Target, a bacterial acylphosphatase: MRTYQADVDGRVQGVCFRAWTREVARMLGVRGYVRNRADGRVRVVAQGDEQALERLARELRRGAPLARVSEVREEYIESEEVFKNFEVRY

Starting nanobody, numbered sequentially along its chain: QVQLQESGGGLVQAGGSLRLSCAASGSISSFKVLGWYRQAPGKQRELVAVILFGLTFYADSVKGRFTISRDNAKNTVYLQMDSLRPEDTAVYYCNAKRNVLSPEDYWGQGTQVTVSS

All structures here, and all verdicts on whether a change strengthens binding, weakens it or leaves it alone, come from computation rather than measurement.

## Trial 1: V100R

The binder's Val100, in CDR3, rests against the target's helical Trp20, Glu23 and Val24. What happens with arginine there?

Prediction: Computed binding goes down sharply, and the starting design remains the reference. No reliable bound arrangement emerges. Although arginine could pair with Glu23, its long, charged chain probably suits this largely nonpolar spot poorly.

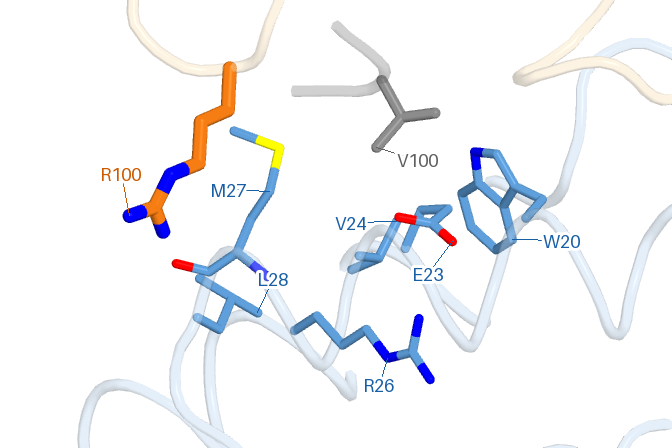
V100R overlaid on the reference pose, with the old side chain gray, the new one orange and target residues, including Trp20, Glu23 and Val24, blue. Each close-up shows one of several predicted models, with close polar atoms joined by dashes; only those that persist from model to model count as bonds in the text.

## Trial 2: F57L

Phe57, in CDR2, touches Cys16 in a target loop. How does a smaller, nonaromatic leucine compare?

Prediction: Predicted affinity is much higher, and this variant becomes the reference. Leu57 touches both Val15 and Cys16 of the target. Elsewhere, binder Lys32 gains a salt bridge to target Glu23, binder Phe53 reaches target Ala19, and binder Leu52 trades target Trp20 for Pro65. Leucine may let the whole nanobody settle more snugly.

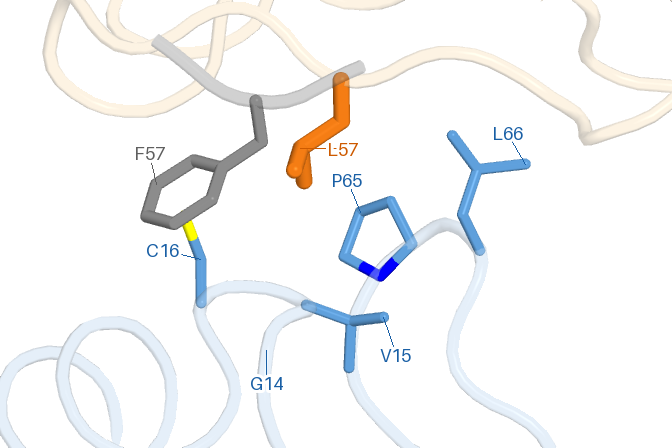
F57L beside target Val15, Cys16, Pro65 and Leu66.

## Trial 3: L101R

Leu101, in CDR3, lies against the target's Val24, Met27, Leu28 and Glu59. What does arginine make of these neighbors?

Prediction: It comes out far behind in the prediction and is dropped. The complex has no dependable model. Placing a charge among nonpolar side chains likely costs more than Glu59 could repay.

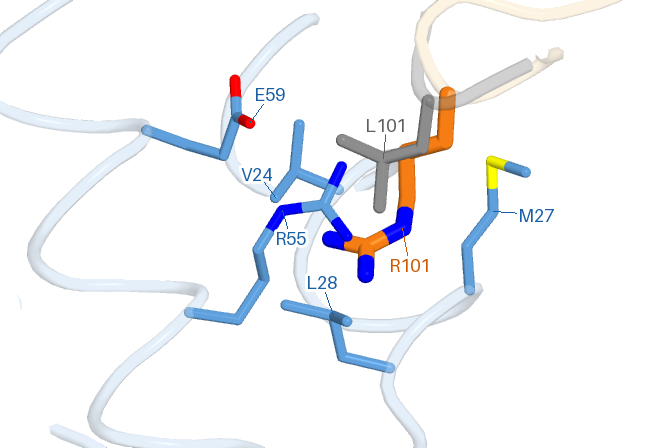
L101R overlaid on the reference pose, near target Val24, Met27, Leu28 and Glu59.

## Trial 4: F53E

The ring of Phe53, in CDR2, meets target Ala19, Trp20 and Glu23. What if glutamate takes its place?

Prediction: Computed binding goes down steeply, so Phe53 stays. The variant cannot be placed with confidence. Glutamate presumably gives up nonpolar packing while bringing a like charge toward Glu23.

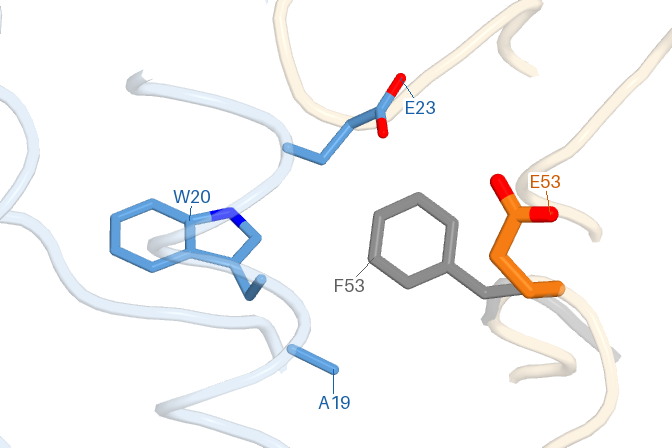
F53E overlaid on the reference pose, near target Ala19, Trp20 and Glu23.

## Trial 5: L57H

In CDR2, Leu57 contacts target Val15 and Cys16. How does histidine's polar ring fare there?

Prediction: Predicted affinity is much lower, and leucine is kept. His57 holds Cys16 but loses Val15. Binder Val50 and Leu52 pick up target Leu66 and Cys16, respectively, while target Glu23 loses its salt bridge to binder Lys32 and its packing with binder Asn99. A polar ring seems a poor match for this nonpolar stretch.

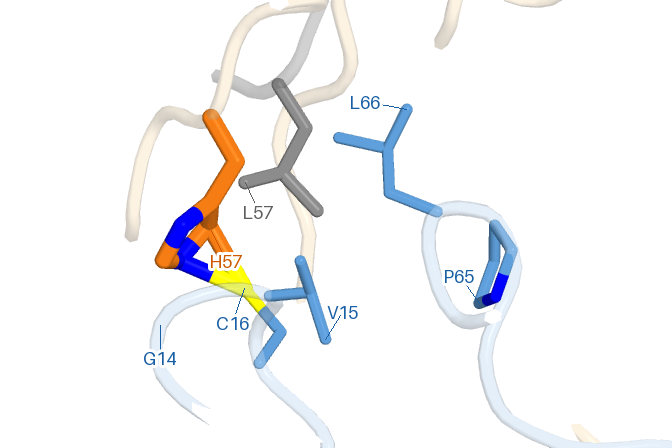
L57H beside target Val15, Cys16, Pro65 and Leu66.

## Trial 6: Y58E

Tyr58, in CDR2, only grazes target Leu66. What follows from making it glutamate?

Prediction: Computed binding goes up, and Y58E joins F57L in the reference. Glu58 also just brushes Leu66, so the contacts do not explain the gain.

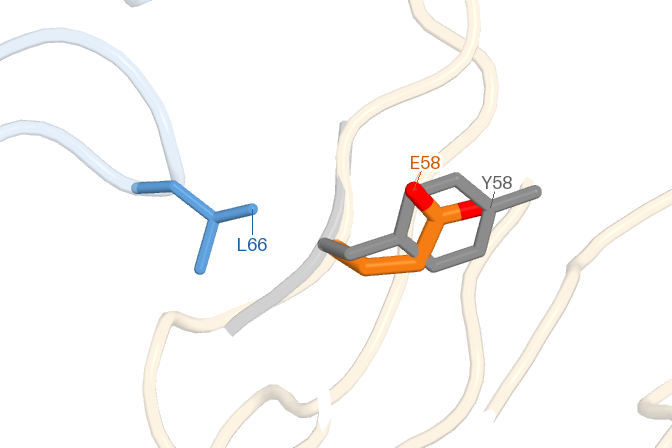
Y58E near target Leu66.

## Trial 7: L57H

With Glu58 next door, binder Leu57 still touches target Val15 and Cys16. What does histidine do in this setting?

Prediction: It comes out behind in the prediction, and the reference stands. His57 now keeps both contacts, and binder Val50 gains target Pro65. Lost contacts cannot account for this result, though histidine's polarity or shape might.

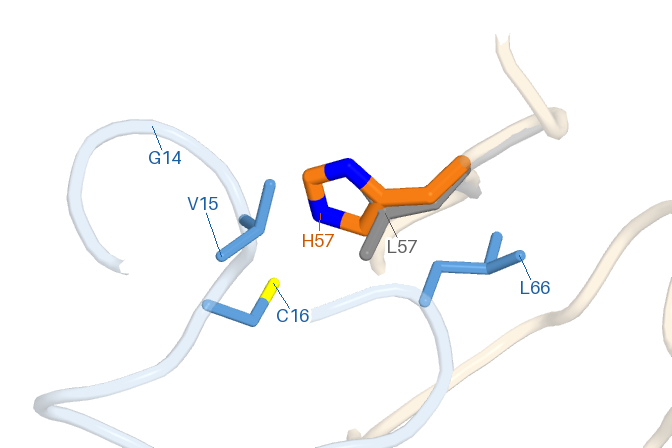
L57H beside target Gly14, Val15, Cys16 and Leu66.

## Trial 8: K97R

Lys97, in CDR3, makes no lasting contact with the target. What is the effect of arginine?

Prediction: Computed binding is about level, and lysine is retained. Arg97 finds no steady partner either, and keeping the same charge probably disturbs little.

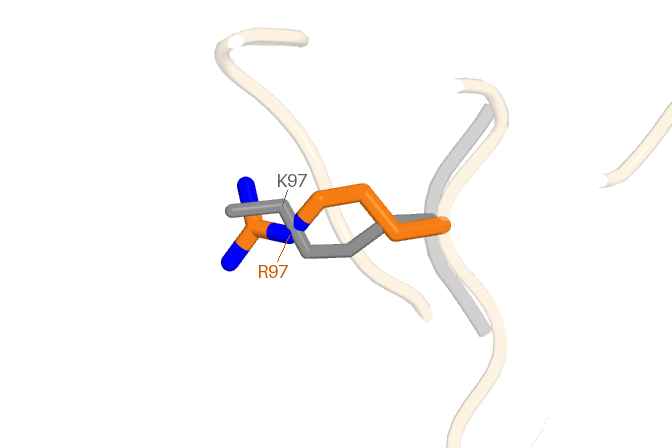
K97R, with no target residue near enough to draw.

## Trial 9: L101Y

Binder Leu101 sits among target Val24, Met27, Leu28 and Glu59. How does tyrosine, with its ring and hydroxyl, compare?

Prediction: Predicted affinity is far lower, and the change is discarded. No trustworthy complex is found. Since tyrosine is neutral, size or shape probably matters here as well as charge.

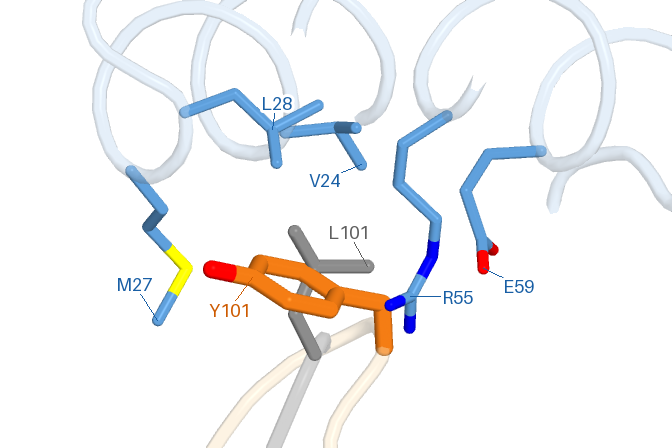
L101Y near target Val24, Met27, Leu28 and Glu59.

## Trial 10: L57F

Binder Leu57 leans on target Val15 and Cys16. What if the original phenylalanine returns, now alongside Glu58?

Prediction: Computed binding goes down, so Leu57 remains. Phe57 touches the same residues, which leaves the difference unexplained by contacts. Taken with histidine, it suggests that a branched aliphatic chain fits better than a flat ring.

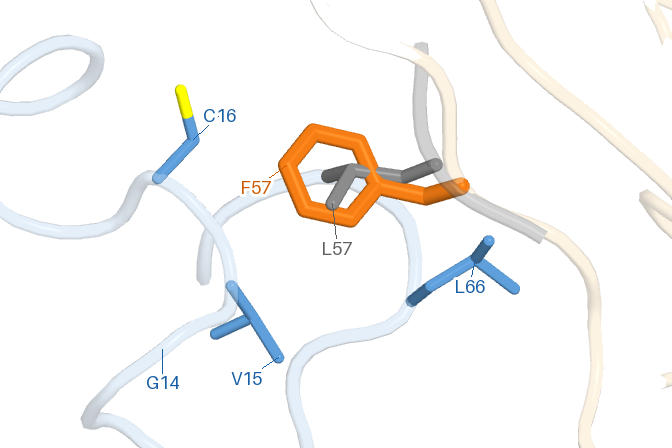
L57F beside target Gly14, Val15, Cys16 and Leu66.

## Trial 11: L52I

Leu52, in CDR2, rests on target Pro65. What comes of moving its branch point closer to the backbone, as in isoleucine?

Prediction: The variant comes out behind in the prediction and is set aside. Ile52 keeps Pro65 and adds target Cys16, but binder Asn99 loses its hydrogen bond and packing with target Glu23. The altered shape may shift how CDR3 meets the helix.

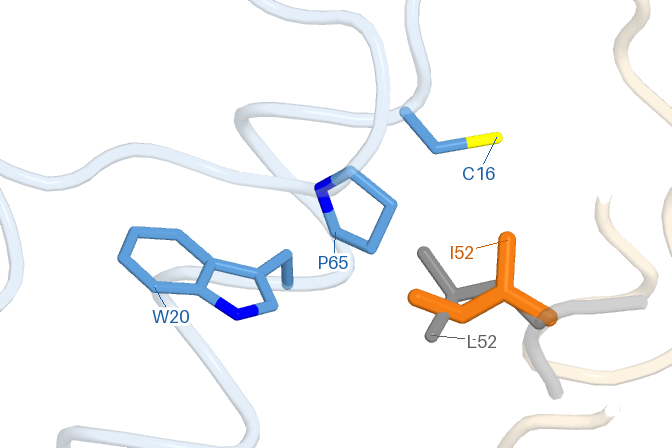
L52I near target Cys16, Trp20 and Pro65.

## Trial 12: V100F

Binder Val100 contacts target Trp20, Glu23 and Val24. How does a larger nonpolar residue, phenylalanine, fare?

Prediction: Predicted affinity is lower, and valine stays. Phe100 keeps Trp20 and Glu23 but loses Val24. Binder Phe53 gains target Cys16, and binder Leu101 forms a backbone hydrogen bond with target Arg55. However, binder Leu55 and Leu57 leave Cys16, and binder Asn99 loses its hydrogen bond to Glu23. The extra bulk appears to displace the nanobody.

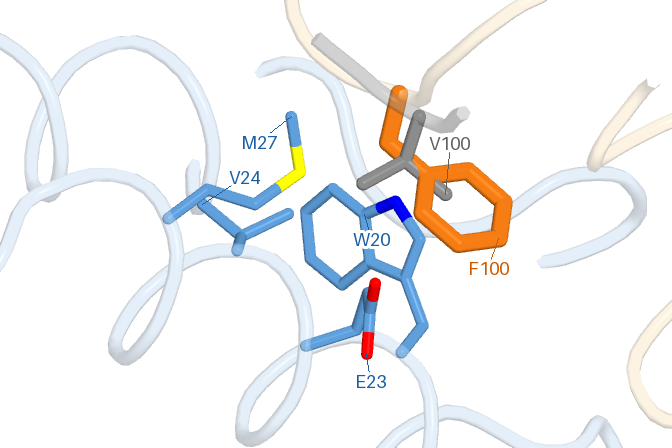
V100F near target Trp20, Glu23, Val24 and Met27.

## Trial 13: L101Q

Binder Leu101 nestles against target Val24, Met27, Leu28 and Glu59. What about glutamine, similar in size but polar?

Prediction: Computed binding goes down a long way, leaving the reference as it is. The bound position is uncertain. A roughly matching size seems insufficient without leucine's nonpolar character.

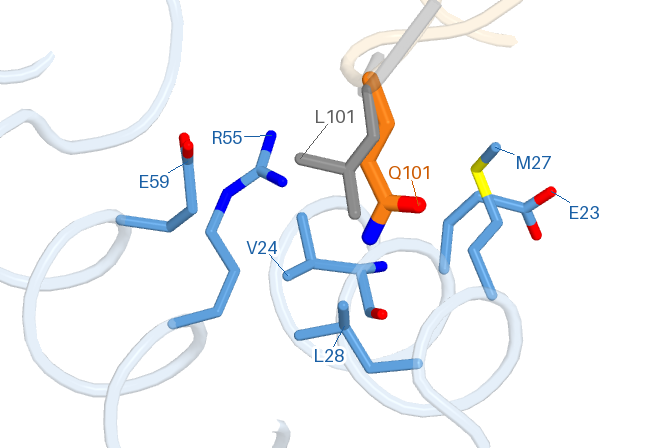
L101Q overlaid on the reference pose, near target Val24, Met27, Leu28 and Glu59.

## Trial 14: L52V

Binder Leu52 touches target Pro65. What happens when it is shortened to valine?

Prediction: Valine comes out far behind in the prediction and is not kept. It still reaches Pro65, yet binder Asn99 again loses its hydrogen bond and packing with target Glu23. Valine and isoleucine both branch next to the backbone, which may underlie their shared effect.

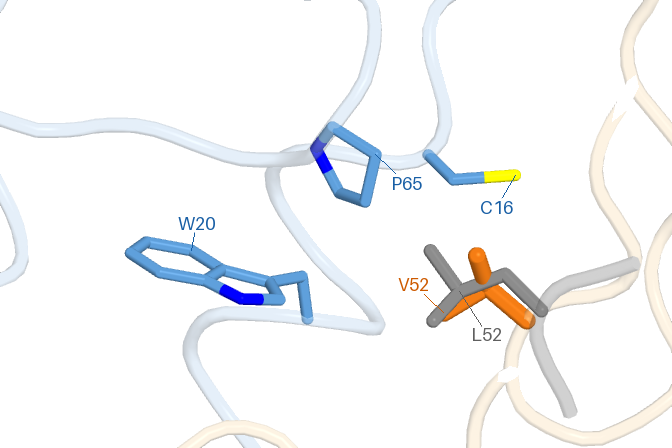
L52V near target Cys16, Trp20 and Pro65.

## Trial 15: L52R

Suppose binder Leu52, lying against target Pro65, becomes a long, charged arginine instead. Which way does the prediction go?

Prediction: Predicted affinity is much lower, so Leu52 is retained. No convincing binding geometry appears. Both the length and the charge are probably hard to accommodate beside the nonpolar proline.

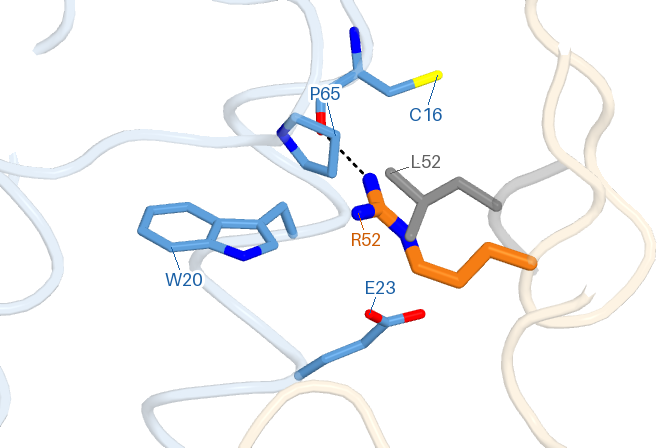
L52R overlaid on the reference pose, near target Cys16, Trp20, Glu23 and Pro65.

## Trial 16: L101W

Binder Leu101 meets target Val24, Met27, Leu28 and Glu59. How does tryptophan's broad, mostly nonpolar surface compare?

Prediction: Computed binding goes down heavily, and the reference holds. The variant has no well-defined placement on the target. Like tyrosine, tryptophan is probably too bulky for this site.

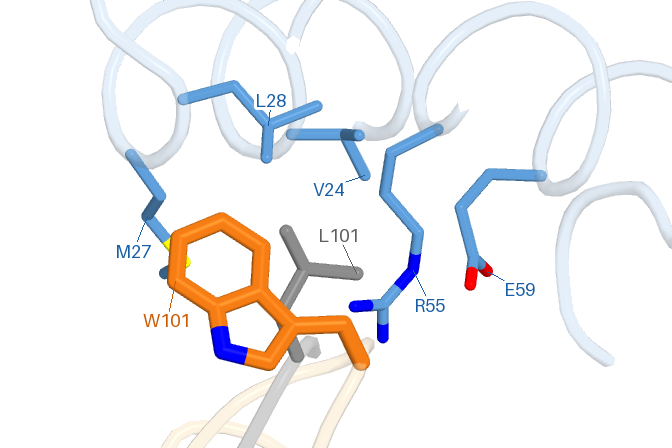
L101W near target Val24, Met27, Leu28 and Glu59.

## Trial 17: L55M

Leu55, in the binder's CDR2, touches target Cys16. What does an unbranched, sulfur-containing methionine do?

Prediction: It comes out ahead in the prediction and enters the reference. Met55 touches the same cysteine, so the contacts alone give no explanation. Its flexible chain may adapt more closely to that surface.

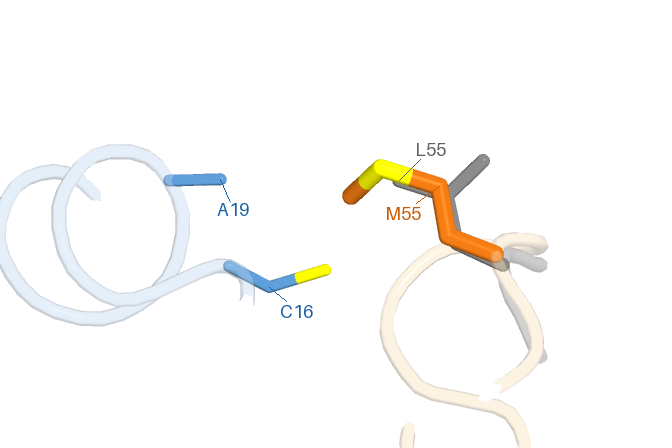
L55M near target Cys16 and Ala19.

## What the predictions favor

The best design carries L55M, F57L and Y58E. Its predicted affinity is much higher than that of the starting nanobody, and its interface is modelled with confidence.

Final sequence: QVQLQESGGGLVQAGGSLRLSCAASGSISSFKVLGWYRQAPGKQRELVAVILFGMTLEADSVKGRFTISRDNAKNTVYLQMDSLRPEDTAVYYCNAKRNVLSPEDYWGQGTQVTVSS

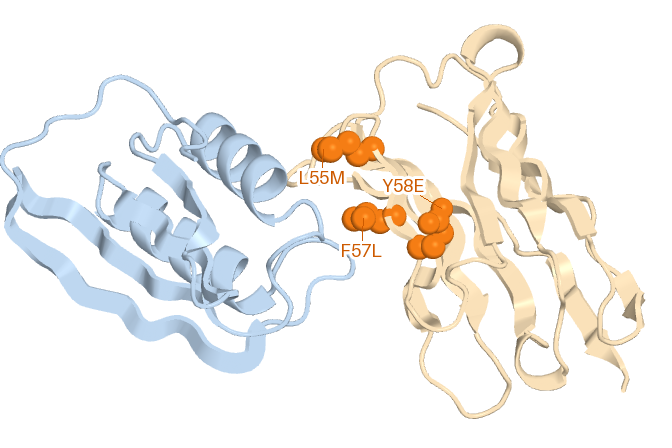
The whole final complex, with the target pale blue, the binder pale orange and the side chains changed by L55M, F57L and Y58E as orange spheres.

Against the target's helices, the predictions favor nonpolar side chains of particular sizes. Binder Val100 covers target Trp20, Glu23 and Val24, binder Leu101 fits among target Val24, Met27, Leu28 and Glu59, and the ring of binder Phe53 lies over target Ala19, Trp20 and Glu23.

Along the target's loops, they favor leucine at binder position 57 against Val15 and Cys16, and methionine at binder position 55 against Cys16. Leucine is also preferred at binder position 52, perhaps for how it seats the rest of the interface, and glutamate at 58, for reasons that remain unclear.

Around this core, the model has salt bridges from binder Lys32 to target Glu23 and from binder Asp60 to target Arg11, although binder Lys63 puts a like charge near that arginine. Binder Asn99 hydrogen-bonds to Glu23, and framework Leu47 rests on target Pro65 and Leu66. No trial tests these binder positions directly.

The predictions argue against the charged replacements tried at binder positions 52, 53, 100 and 101, polar glutamine at 101, rings at 57, 100 and 101, and branching next to the backbone at 52.